# Mutational analysis of a minibinder against a betaproteobacterial glycosyltransferase

Target, a glycosyltransferase from Betaproteobacteria (possibly a single domain): MPAEPWPLLVFARAPVAGEVKTRLIPALGAQQATELHRRLVLGTLRRACAARAARVQLWIAGDPGHAFVRACARRFRVPLFEQRGADLGRRMIHAFAHALAAEDRAARCVLVGSDCPAQTVQDLEQAADALDSHDAVLQPAHDGGYVLVALRCPQPQLFDAIEWGGPRVTEQTLQRAASLGLSVHLLRPLPDLDSAADLQRAREQGWIDA

Starting binder, 74 residues: MSRSILRRAERLIRELFSPEAARLLIAQLRNNLRPSRSARSPRDQLKNVIEYLAMVKSRRRSGGSGGAYKFSLA

Co-folded model of the target and the binder:
């Protein structure tokens, strides 16, 4: 029998020069940093659309009317949405509620960022599969955040009291899950791409095409 | 299931988290590894937990806060 379809939400910022990959701007300049961001978004969408049974959605922070993001939605044949909420937690709560409350009553939803070229199709599929046995899935990033969060039902309290932007995001989310009695499956931790050293490593590992 | 790997994870949790948080996280870890709930590889899940905890420990030793933290999801 075919696998039950599941929403896969790809979060990305519209690629406005000066507003993306700002830590790389001193090394690359704003135009090249923006180009890198575009490549990371394309790679994430390519992998997301290759995941078995995934129904990919593109969720944009900043300008959802930006030509690049509209072109991505057309090329990959995926719906385009605007992230809504004052912080990352509120934006994720909104997106999960949208995807899990749809009329088809999806029982699984995976949400990923666009800064992790090391992430594979298998990571995405493992996240969806783990929701058969766990309330939530996290894939830790090396810097203290996470590159993936997956839920089988809306869990707005999971994102309460999280210090977004700090080094303890995964730690705090795990503590919230534990206090709520939610089981969490951890996927293998992965590096995201933020610094020049991250970029060099990604190139050496082949995670970024030339 | 190797009991020594689980004990290592529990020791790291107690080292890295407050006593209240550690108690909750250890209970969750044990619940997540019950054979009847996880048909997948519990050893692989425990390895991921150990890898994550080692990263937390390493980050705290090398200047802790990491300074220039960013979110991969935005």
């Amino acid at each position: 029998m075919p696998a039950e379809p599941w929403p896969l939400l790809v979060f990305a910022r519209a690629p406005v020069a000066g507003e993306v990959k700002t830590r790389l701007i001193p090394a690359l300049g704003a135009q090249q940093a923006t180009e890198l961001h575009r490549r990371l978004v394309l790679g994430t969408l390519r992998r997301a659309c290759a995941a078995r049974a995934a129904r990919v959605q593109l969720w944009i922070a900043g300008d959802p009317g930006h030509a690049f993001v509209r072109a991505c939605a057309r090329r990959f044949r995926v719906p385009l949405f605007e992230q809504r909420g004052a912080d990352l937690g509120r934006r994720m709560i909104h997106a999960f509620a949208h995807a899990l409350a749809a009329e088809d009553r999806a029982a699984r939803c995976v949400l990923v960022g666009s800064d992790c070229p090391a992430q594979t199709v298998q990571d995405l599929e493992q996240a969806a599969d783990a929701l058969d046995s766990h309330d939530a899935v996290l894939q830790p990033a090396h810097d203290g955040g996470y590159v993936l969060v997956a839920l089988r039902c809306p869990q707005p309290q999971l994102f309460d009291a999280i210090e977004w932007g700090g080094p303890r995001v995964t730690e705090q989310t795990l503590q919230r899950a534990a206090s709520l009695g939610l089981s969490v499956h951890l996927l293998r931790p992965l590096p995201d791409l933020d610094s020049a050293a991250d970029l060099q490593r990604a190139r050496e590992q082949g995670w970024i095409d030339a | 299931m190797s009991r020594s790997i689980l004990r290592r994870a529990e020791r790291l949790i107690r080292e890295l988290f407050s006593p209240e948080a550690a108690r909750l996280l250890i209970a969750q870890l044990r619940n997540n590894l019950r054979p009847s709930r996880s048909a997948r590889s519990p050893r692989d899940q425990l390895k991921n937990v150990i890898e994550y905890l080692a990263m937390v420990k390493s980050r705290r030793r090398s200047g802790g806060s990491g300074g220039a933290y960013k979110f991969s999801l935005a």

The starting binder's second and third helices lay against a surface running from target E171 to P189. Its C-terminal loop reached a pocket lined by target L88, M92, L111, Y146 and V147.

None of these binders was made or assayed; all structures and binding outcomes were computed. Each trial mutated the baseline, the best design up to that point.

## Trial 1: Q28L+Y52S

Q28L+Y52S was predicted to cause a large decline in binding. Binder Q28 had hydrogen-bonded to the target L182 backbone, while Y52 had rested against target P140, T170, L174 and L186 and bonded to the E171 backbone. The variant could not be placed reliably. Leucine has no polar group and serine cannot fill a tyrosine's space, so either may have contributed.

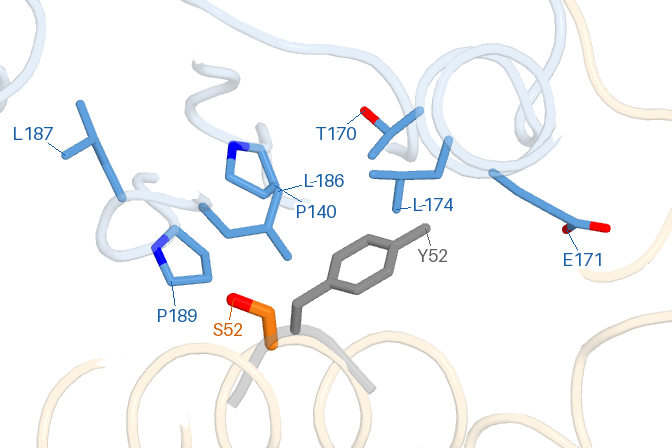
Y52S laid onto the earlier pose near target P140, L174 and L186, with the old side chain gray, the new one orange and target residues blue. Dashes in these pictures mark polar contacts in a single prediction; the discussion ignores those that don't recur across predictions.

## Trial 2: Y69S+F71N

Y69S+F71N was a predicted improvement and became the baseline. Binder Y69 had lain against target D143, G166 and P167; S69 instead hydrogen-bonded to the D143 and G165 backbones. Binder N71 kept the phenylalanine's contact with target L88 but lost W164, G165 and V169. Smaller polar residues may suit this glycine-rich target loop, whose backbone is accessible.

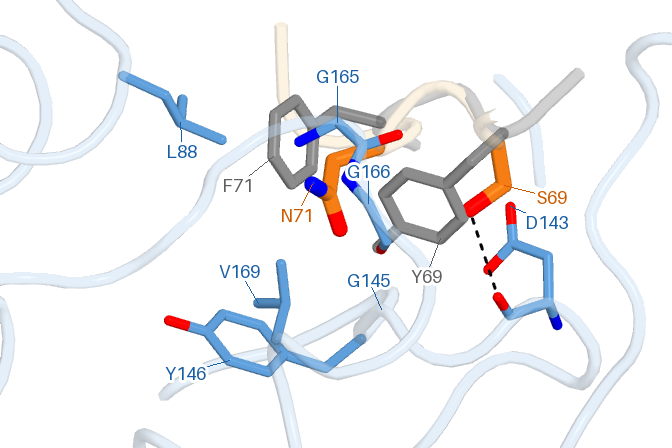
Y69S+F71N near target L88, D143 and G165.

## Trial 3: L24Y+S38T+L73I

One would expect L24Y+S38T+L73I to bind more weakly than the baseline. Binder Y24 left target S179 and bonded to the G181–S183 backbone, I73 stayed in the pocket, and position 38 remained out of steady contact. Binder L25 lost target L174 and N32 lost its V184 bond, suggesting that the bulky tyrosine disturbed helix 2.

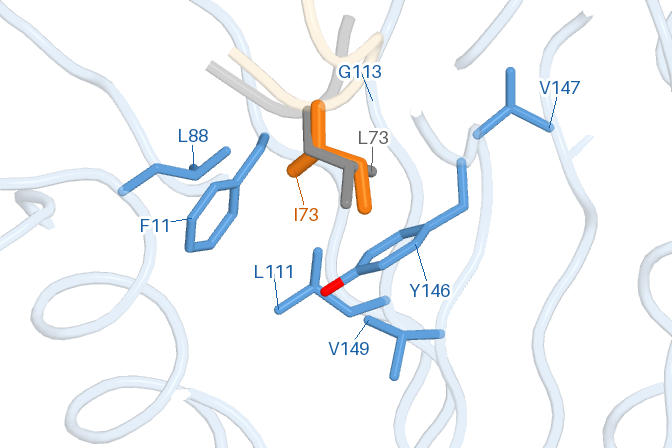
L73I among target F11, L88, L111 and Y146.

## Trial 4: R60Y+N71Y

For R60Y+N71Y, modelled binding deteriorated. In helix 3, binder R60 had formed a salt bridge with target E171, despite lying near R168; tyrosine offered only a hydrogen bond. Binder Y71 lost target L88, and S69 lost its D143 bond. Both the missing charge and the disturbed loop were plausible causes.

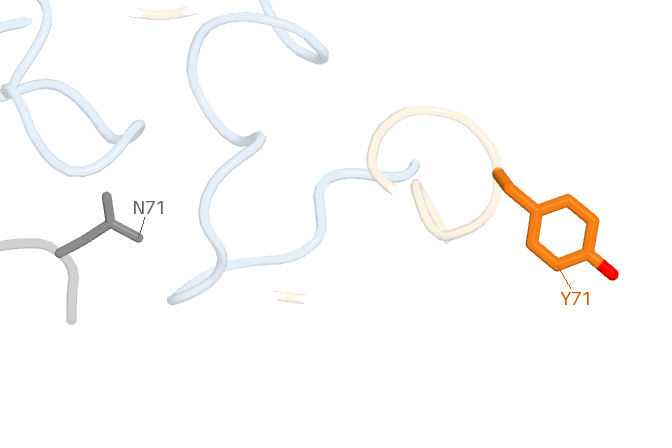
N71Y, with the old binder laid onto the new pose and no target residue close enough to draw.

## Trial 5: Q28V+A68L+A74W

The predicted outcome of Q28V+A68L+A74W was a loss of binding. Binder V28 gave up the target L182 hydrogen bond and touched A178 and V184, while L68 only grazed G165. Terminal W74 reached much further than alanine, contacting target F11, L88, M92 and L111. It may have competed with binder L73 for the pocket.

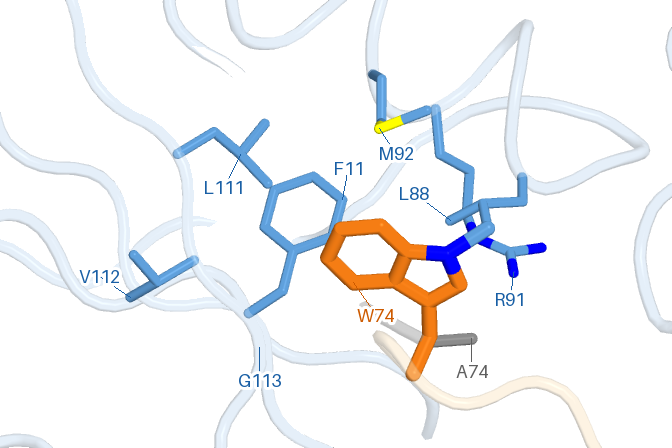
A74W among target F11, L88, M92 and L111.

## Trial 6: L25V+R60E

Compared with the baseline, L25V+R60E showed a large loss of predicted affinity. The shorter V25 no longer reached target L174 and A178. Binder E60 lost the salt bridge and carried the same charge as its former partner, target E171. Either loss could have loosened the grip on this target helix.

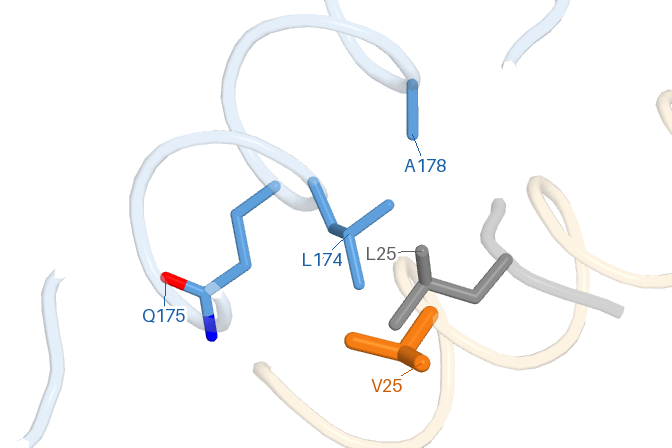
L25V beside target L174, Q175 and A178.

## Trial 7: N32T+A74S

N32T+A74S improved predicted binding and was carried forward. Binder T32 kept the asparagine's contact with target H134 and its V184 backbone bond. S74 brushed the pocket's edge, including target R13 and D115. Binder Q28 gained a bond to the target L174 backbone, and N48 and V49 met L186, so the benefit may have come from better-seated helices.

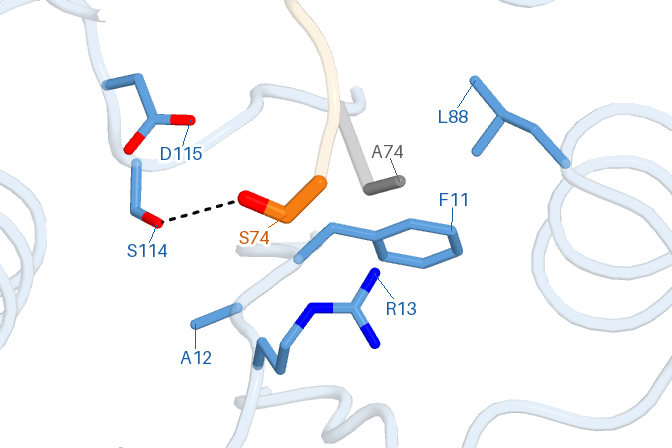
A74S near target F11, R13 and D115.

## Trial 8: S72G+L73I

S72G+L73I left computed binding essentially unchanged, and the baseline was retained. Glycine removed binder S72's hydrogen bonds to target D143 and D192, while I73 kept the leucine's pocket contacts and added G113 and L148. Either the serine bonds mattered little or the two effects offset each other.

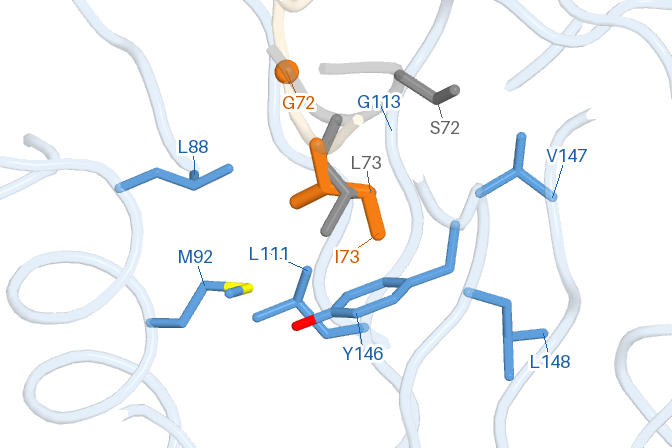
S72G+L73I near target L88, M92, Y146 and V147.

## Trial 9: P35K+S41E+L73I

One would expect P35K+S41E+L73I to bind more tightly, and it became the baseline. Binder positions 35 and 41 had made no steady contact. E41 now hydrogen-bonded to target H134 and H185, suitable partners for a carboxylate, whereas K35 sat near the like-charged R152. Binder I73 traded target V112 for F11, G113 and L148. Since L73I had also appeared in weaker and unchanged variants, the histidine bonds were an attractive, though unproven, explanation.

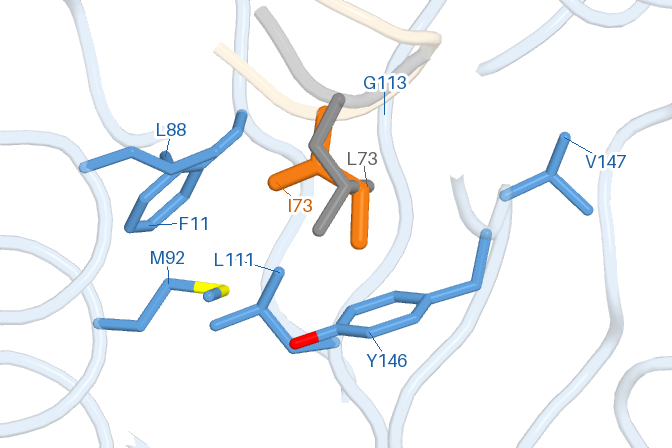
L73I among target F11, M92, L111 and V147.

## Trial 10: Y52R+I73T

For Y52R+I73T, predicted binding deteriorated sharply, and no reliable pose emerged. The mutations put a charge where binder Y52 had covered target P140, L174 and L186, and a smaller, polar residue where I73 had filled the pocket. Both probably suited these nonpolar sites poorly.

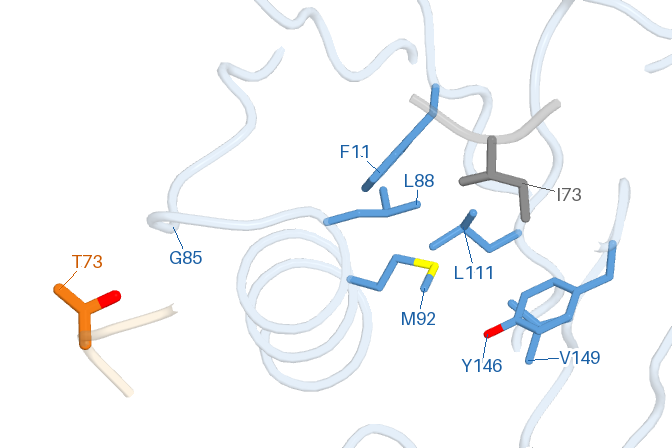
I73T laid onto the earlier pose near target F11, L88 and M92.

## Trial 11: R23E+Q45H

R23E+Q45H produced no real change in predicted binding and was not kept. Binder position 23 made no steady contact with either charge. H45 preserved the glutamine's packing against target H185 and L186 and its L186 backbone bond, but not the V184 bond. Histidine appeared an adequate substitute along this strand.

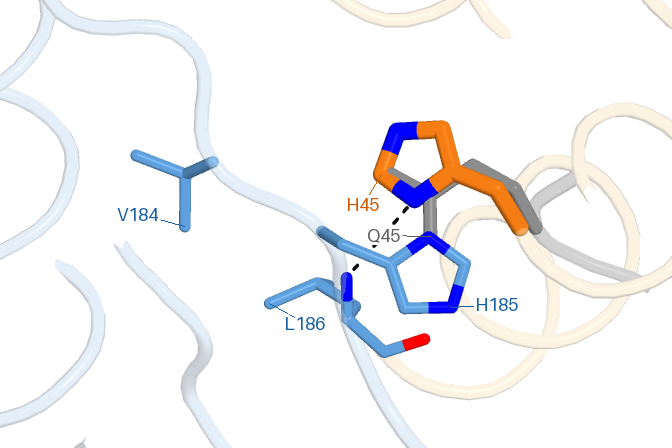
Q45H beside target V184, H185 and L186.

## Trial 12: Y52W+G67E+A68P

Y52W+G67E+A68P showed about the same predicted affinity as the baseline, which stayed in place. Binder W52 covered the tyrosine's patch without bonding to target E171, suggesting that aromatic bulk mattered more than the hydroxyl. In the loop, binder E67 gained a salt bridge with target R23, while P68, like alanine, made only glancing contact.

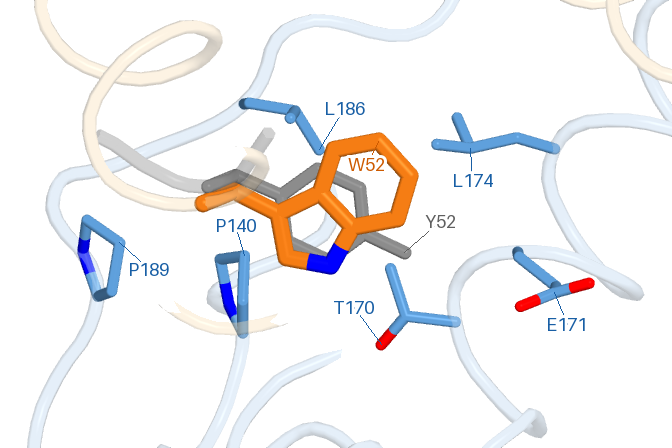
Y52W against target P140, T170, L174 and L186.

## Trial 13: Q28V+G67E

Q28V+G67E made no appreciable difference to modelled binding and was set aside. Binder V28 lost the backbone bonds to target L174 and L182 but touched A178 and V184. A new bond from binder N31 to target G181 may have compensated. E67 formed no steady contact this time, so its earlier salt bridge looked unreliable.

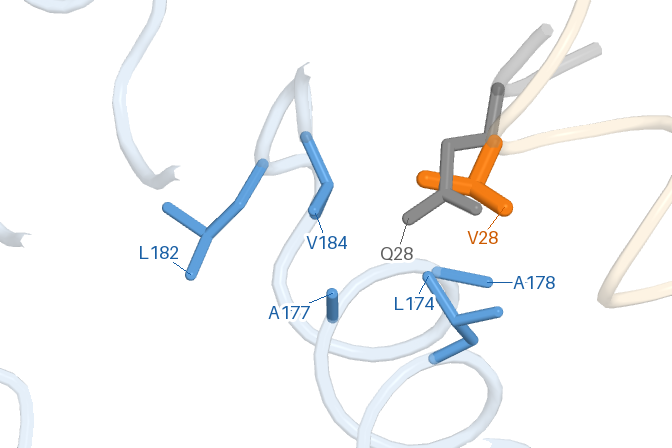
Q28V near target L174, A178 and V184.

## Trial 14: M55H+K70G+S72H

M55H+K70G+S72H was predicted to match the baseline and did not replace it. Binder H55 lost target P189 but hydrogen-bonded to H142. Position 70, previously only grazing target G165, bonded to it through the backbone. Binder H72 switched the serine's hydrogen bond from target D192 to D143 and added packing against A141 and G145, without evident net benefit.

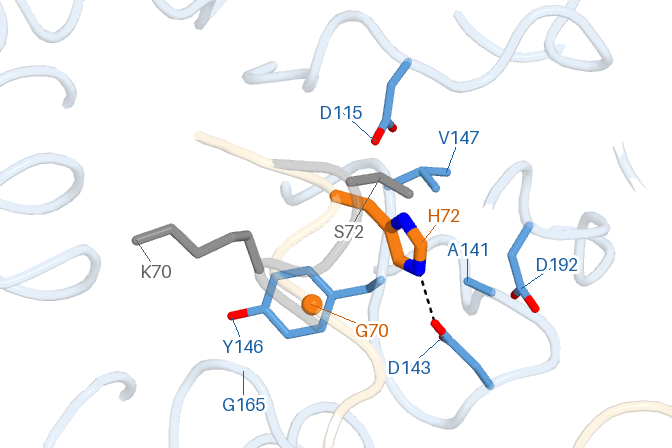
K70G+S72H near target D143, G165 and D192.

## Trial 15: D44E+K70G+S72H

One would expect D44E+K70G+S72H to bind about as tightly as the baseline, which was kept. Neither acid at binder position 44 made steady contact. H72 again exchanged the bond to target D192 for one to D143, while G70 only brushed D143 and G165.

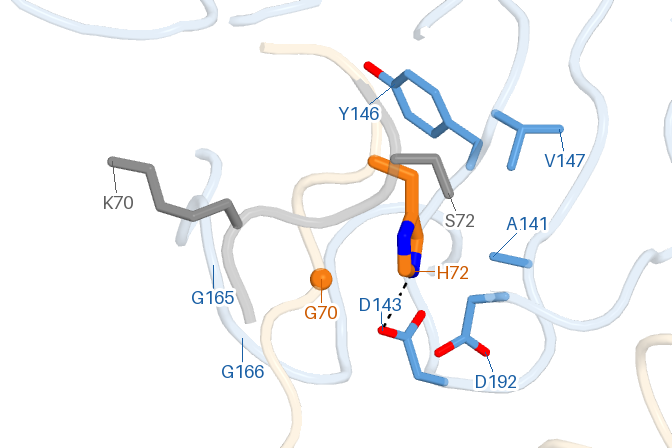
K70G+S72H near target A141, D143 and G165.

## Trial 16: K70G+S72H

With K70G+S72H, predicted binding persisted unchanged, and the baseline stood. Binder H72 once more bonded to target D143 in place of D192, and G70 remained peripheral. Comparison with trials 14 and 15 indicated that M55H and D44E each had little effect alongside this pair.

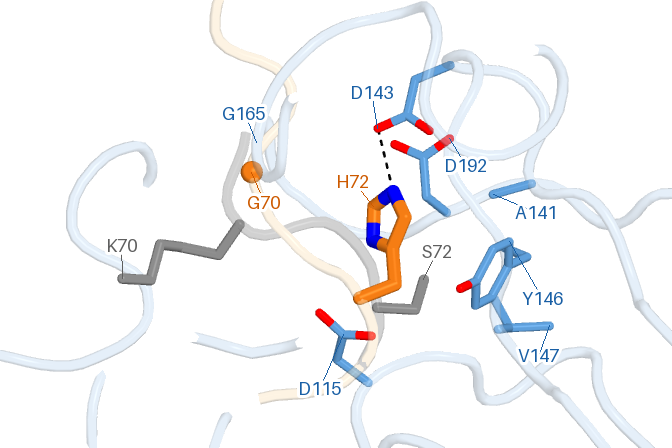
K70G+S72H near target D143, V147 and D192.

## Trial 17: L24F+T32H

The computed outcome of L24F+T32H was a loss of binding. Binder F24 moved from target S179 to A178, G181 and L182, and H32 touched H134 but lacked the threonine's V184 bond. Binder L25 lost target L174 and Q175. As in trial 3, an aromatic residue at 24 coincided with these kinds of losses, suggesting a shift of helix 2.

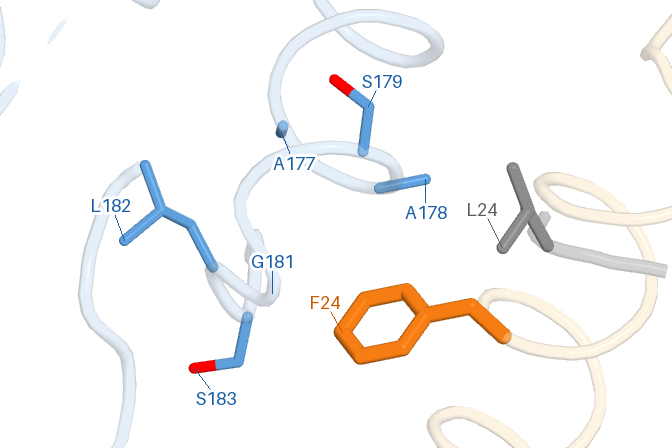
L24F near target A178, G181 and L182.

## Trial 18: Q28V+G66N+S72V

Q28V+G66N+S72V showed no real change in predicted affinity and was not adopted. Binder V28 again traded backbone bonds for packing, and position 66 stayed out of steady contact. V72 lost the serine's hydrogen bond but still touched target V147 and D192, and added D115, further suggesting that the bond was dispensable.

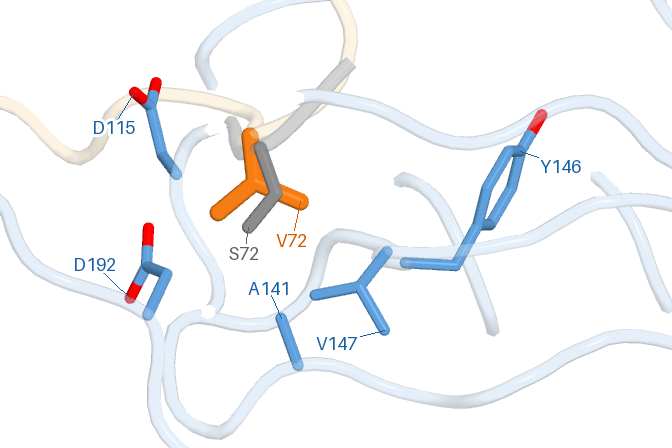
S72V near target D115, V147 and D192.

## The final design and what the target favors

The best design, from trial 9, carried N32T+P35K+S41E+Y69S+F71N+L73I+A74S. It was predicted to bind far better than the starting binder, with a confidently modelled interface.

Final binder: MSRSILRRAERLIRELFSPEAARLLIAQLRNTLRKSRSAREPRDQLKNVIEYLAMVKSRRRSGGSGGASKNSIS

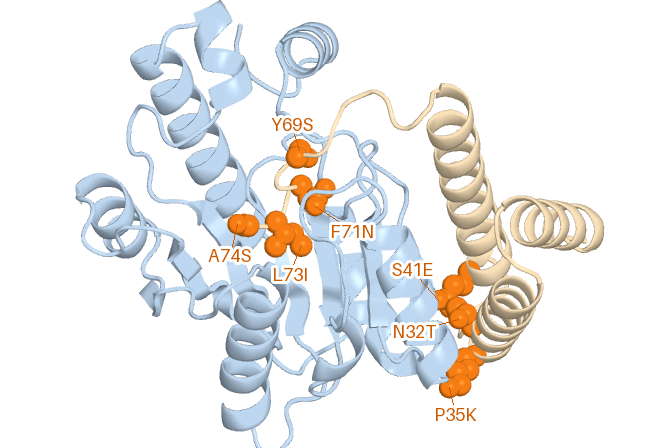
The final complex, with the target pale blue, the binder pale orange and side chains that differ from the start as orange spheres.

The predictions favor two hydrophobic anchors, although their roles were inferred from combined mutations. One is tyrosine or tryptophan at binder position 52, over target P140, L174 and L186. The other is isoleucine or leucine at 73, in the pocket around target L88, M92 and Y146.

Supporting these, they favor binder L25 against target L174 and R60 paired with target E171. Polar side chains suit the target's V184–L186 strand and nearby histidines: binder T32, E41, Q45 or H45, and N48. Small polar residues are favored at binder positions 69, 71 and 74, while 28, 55, 70 and 72 appeared tolerant.

The predictions argue against small or charged residues at 52, threonine at 73, aromatics at 24, tryptophan at 74, shortening L25 and removing R60's charge. Added contacts alone often brought no predicted gain, particularly when existing ones were lost.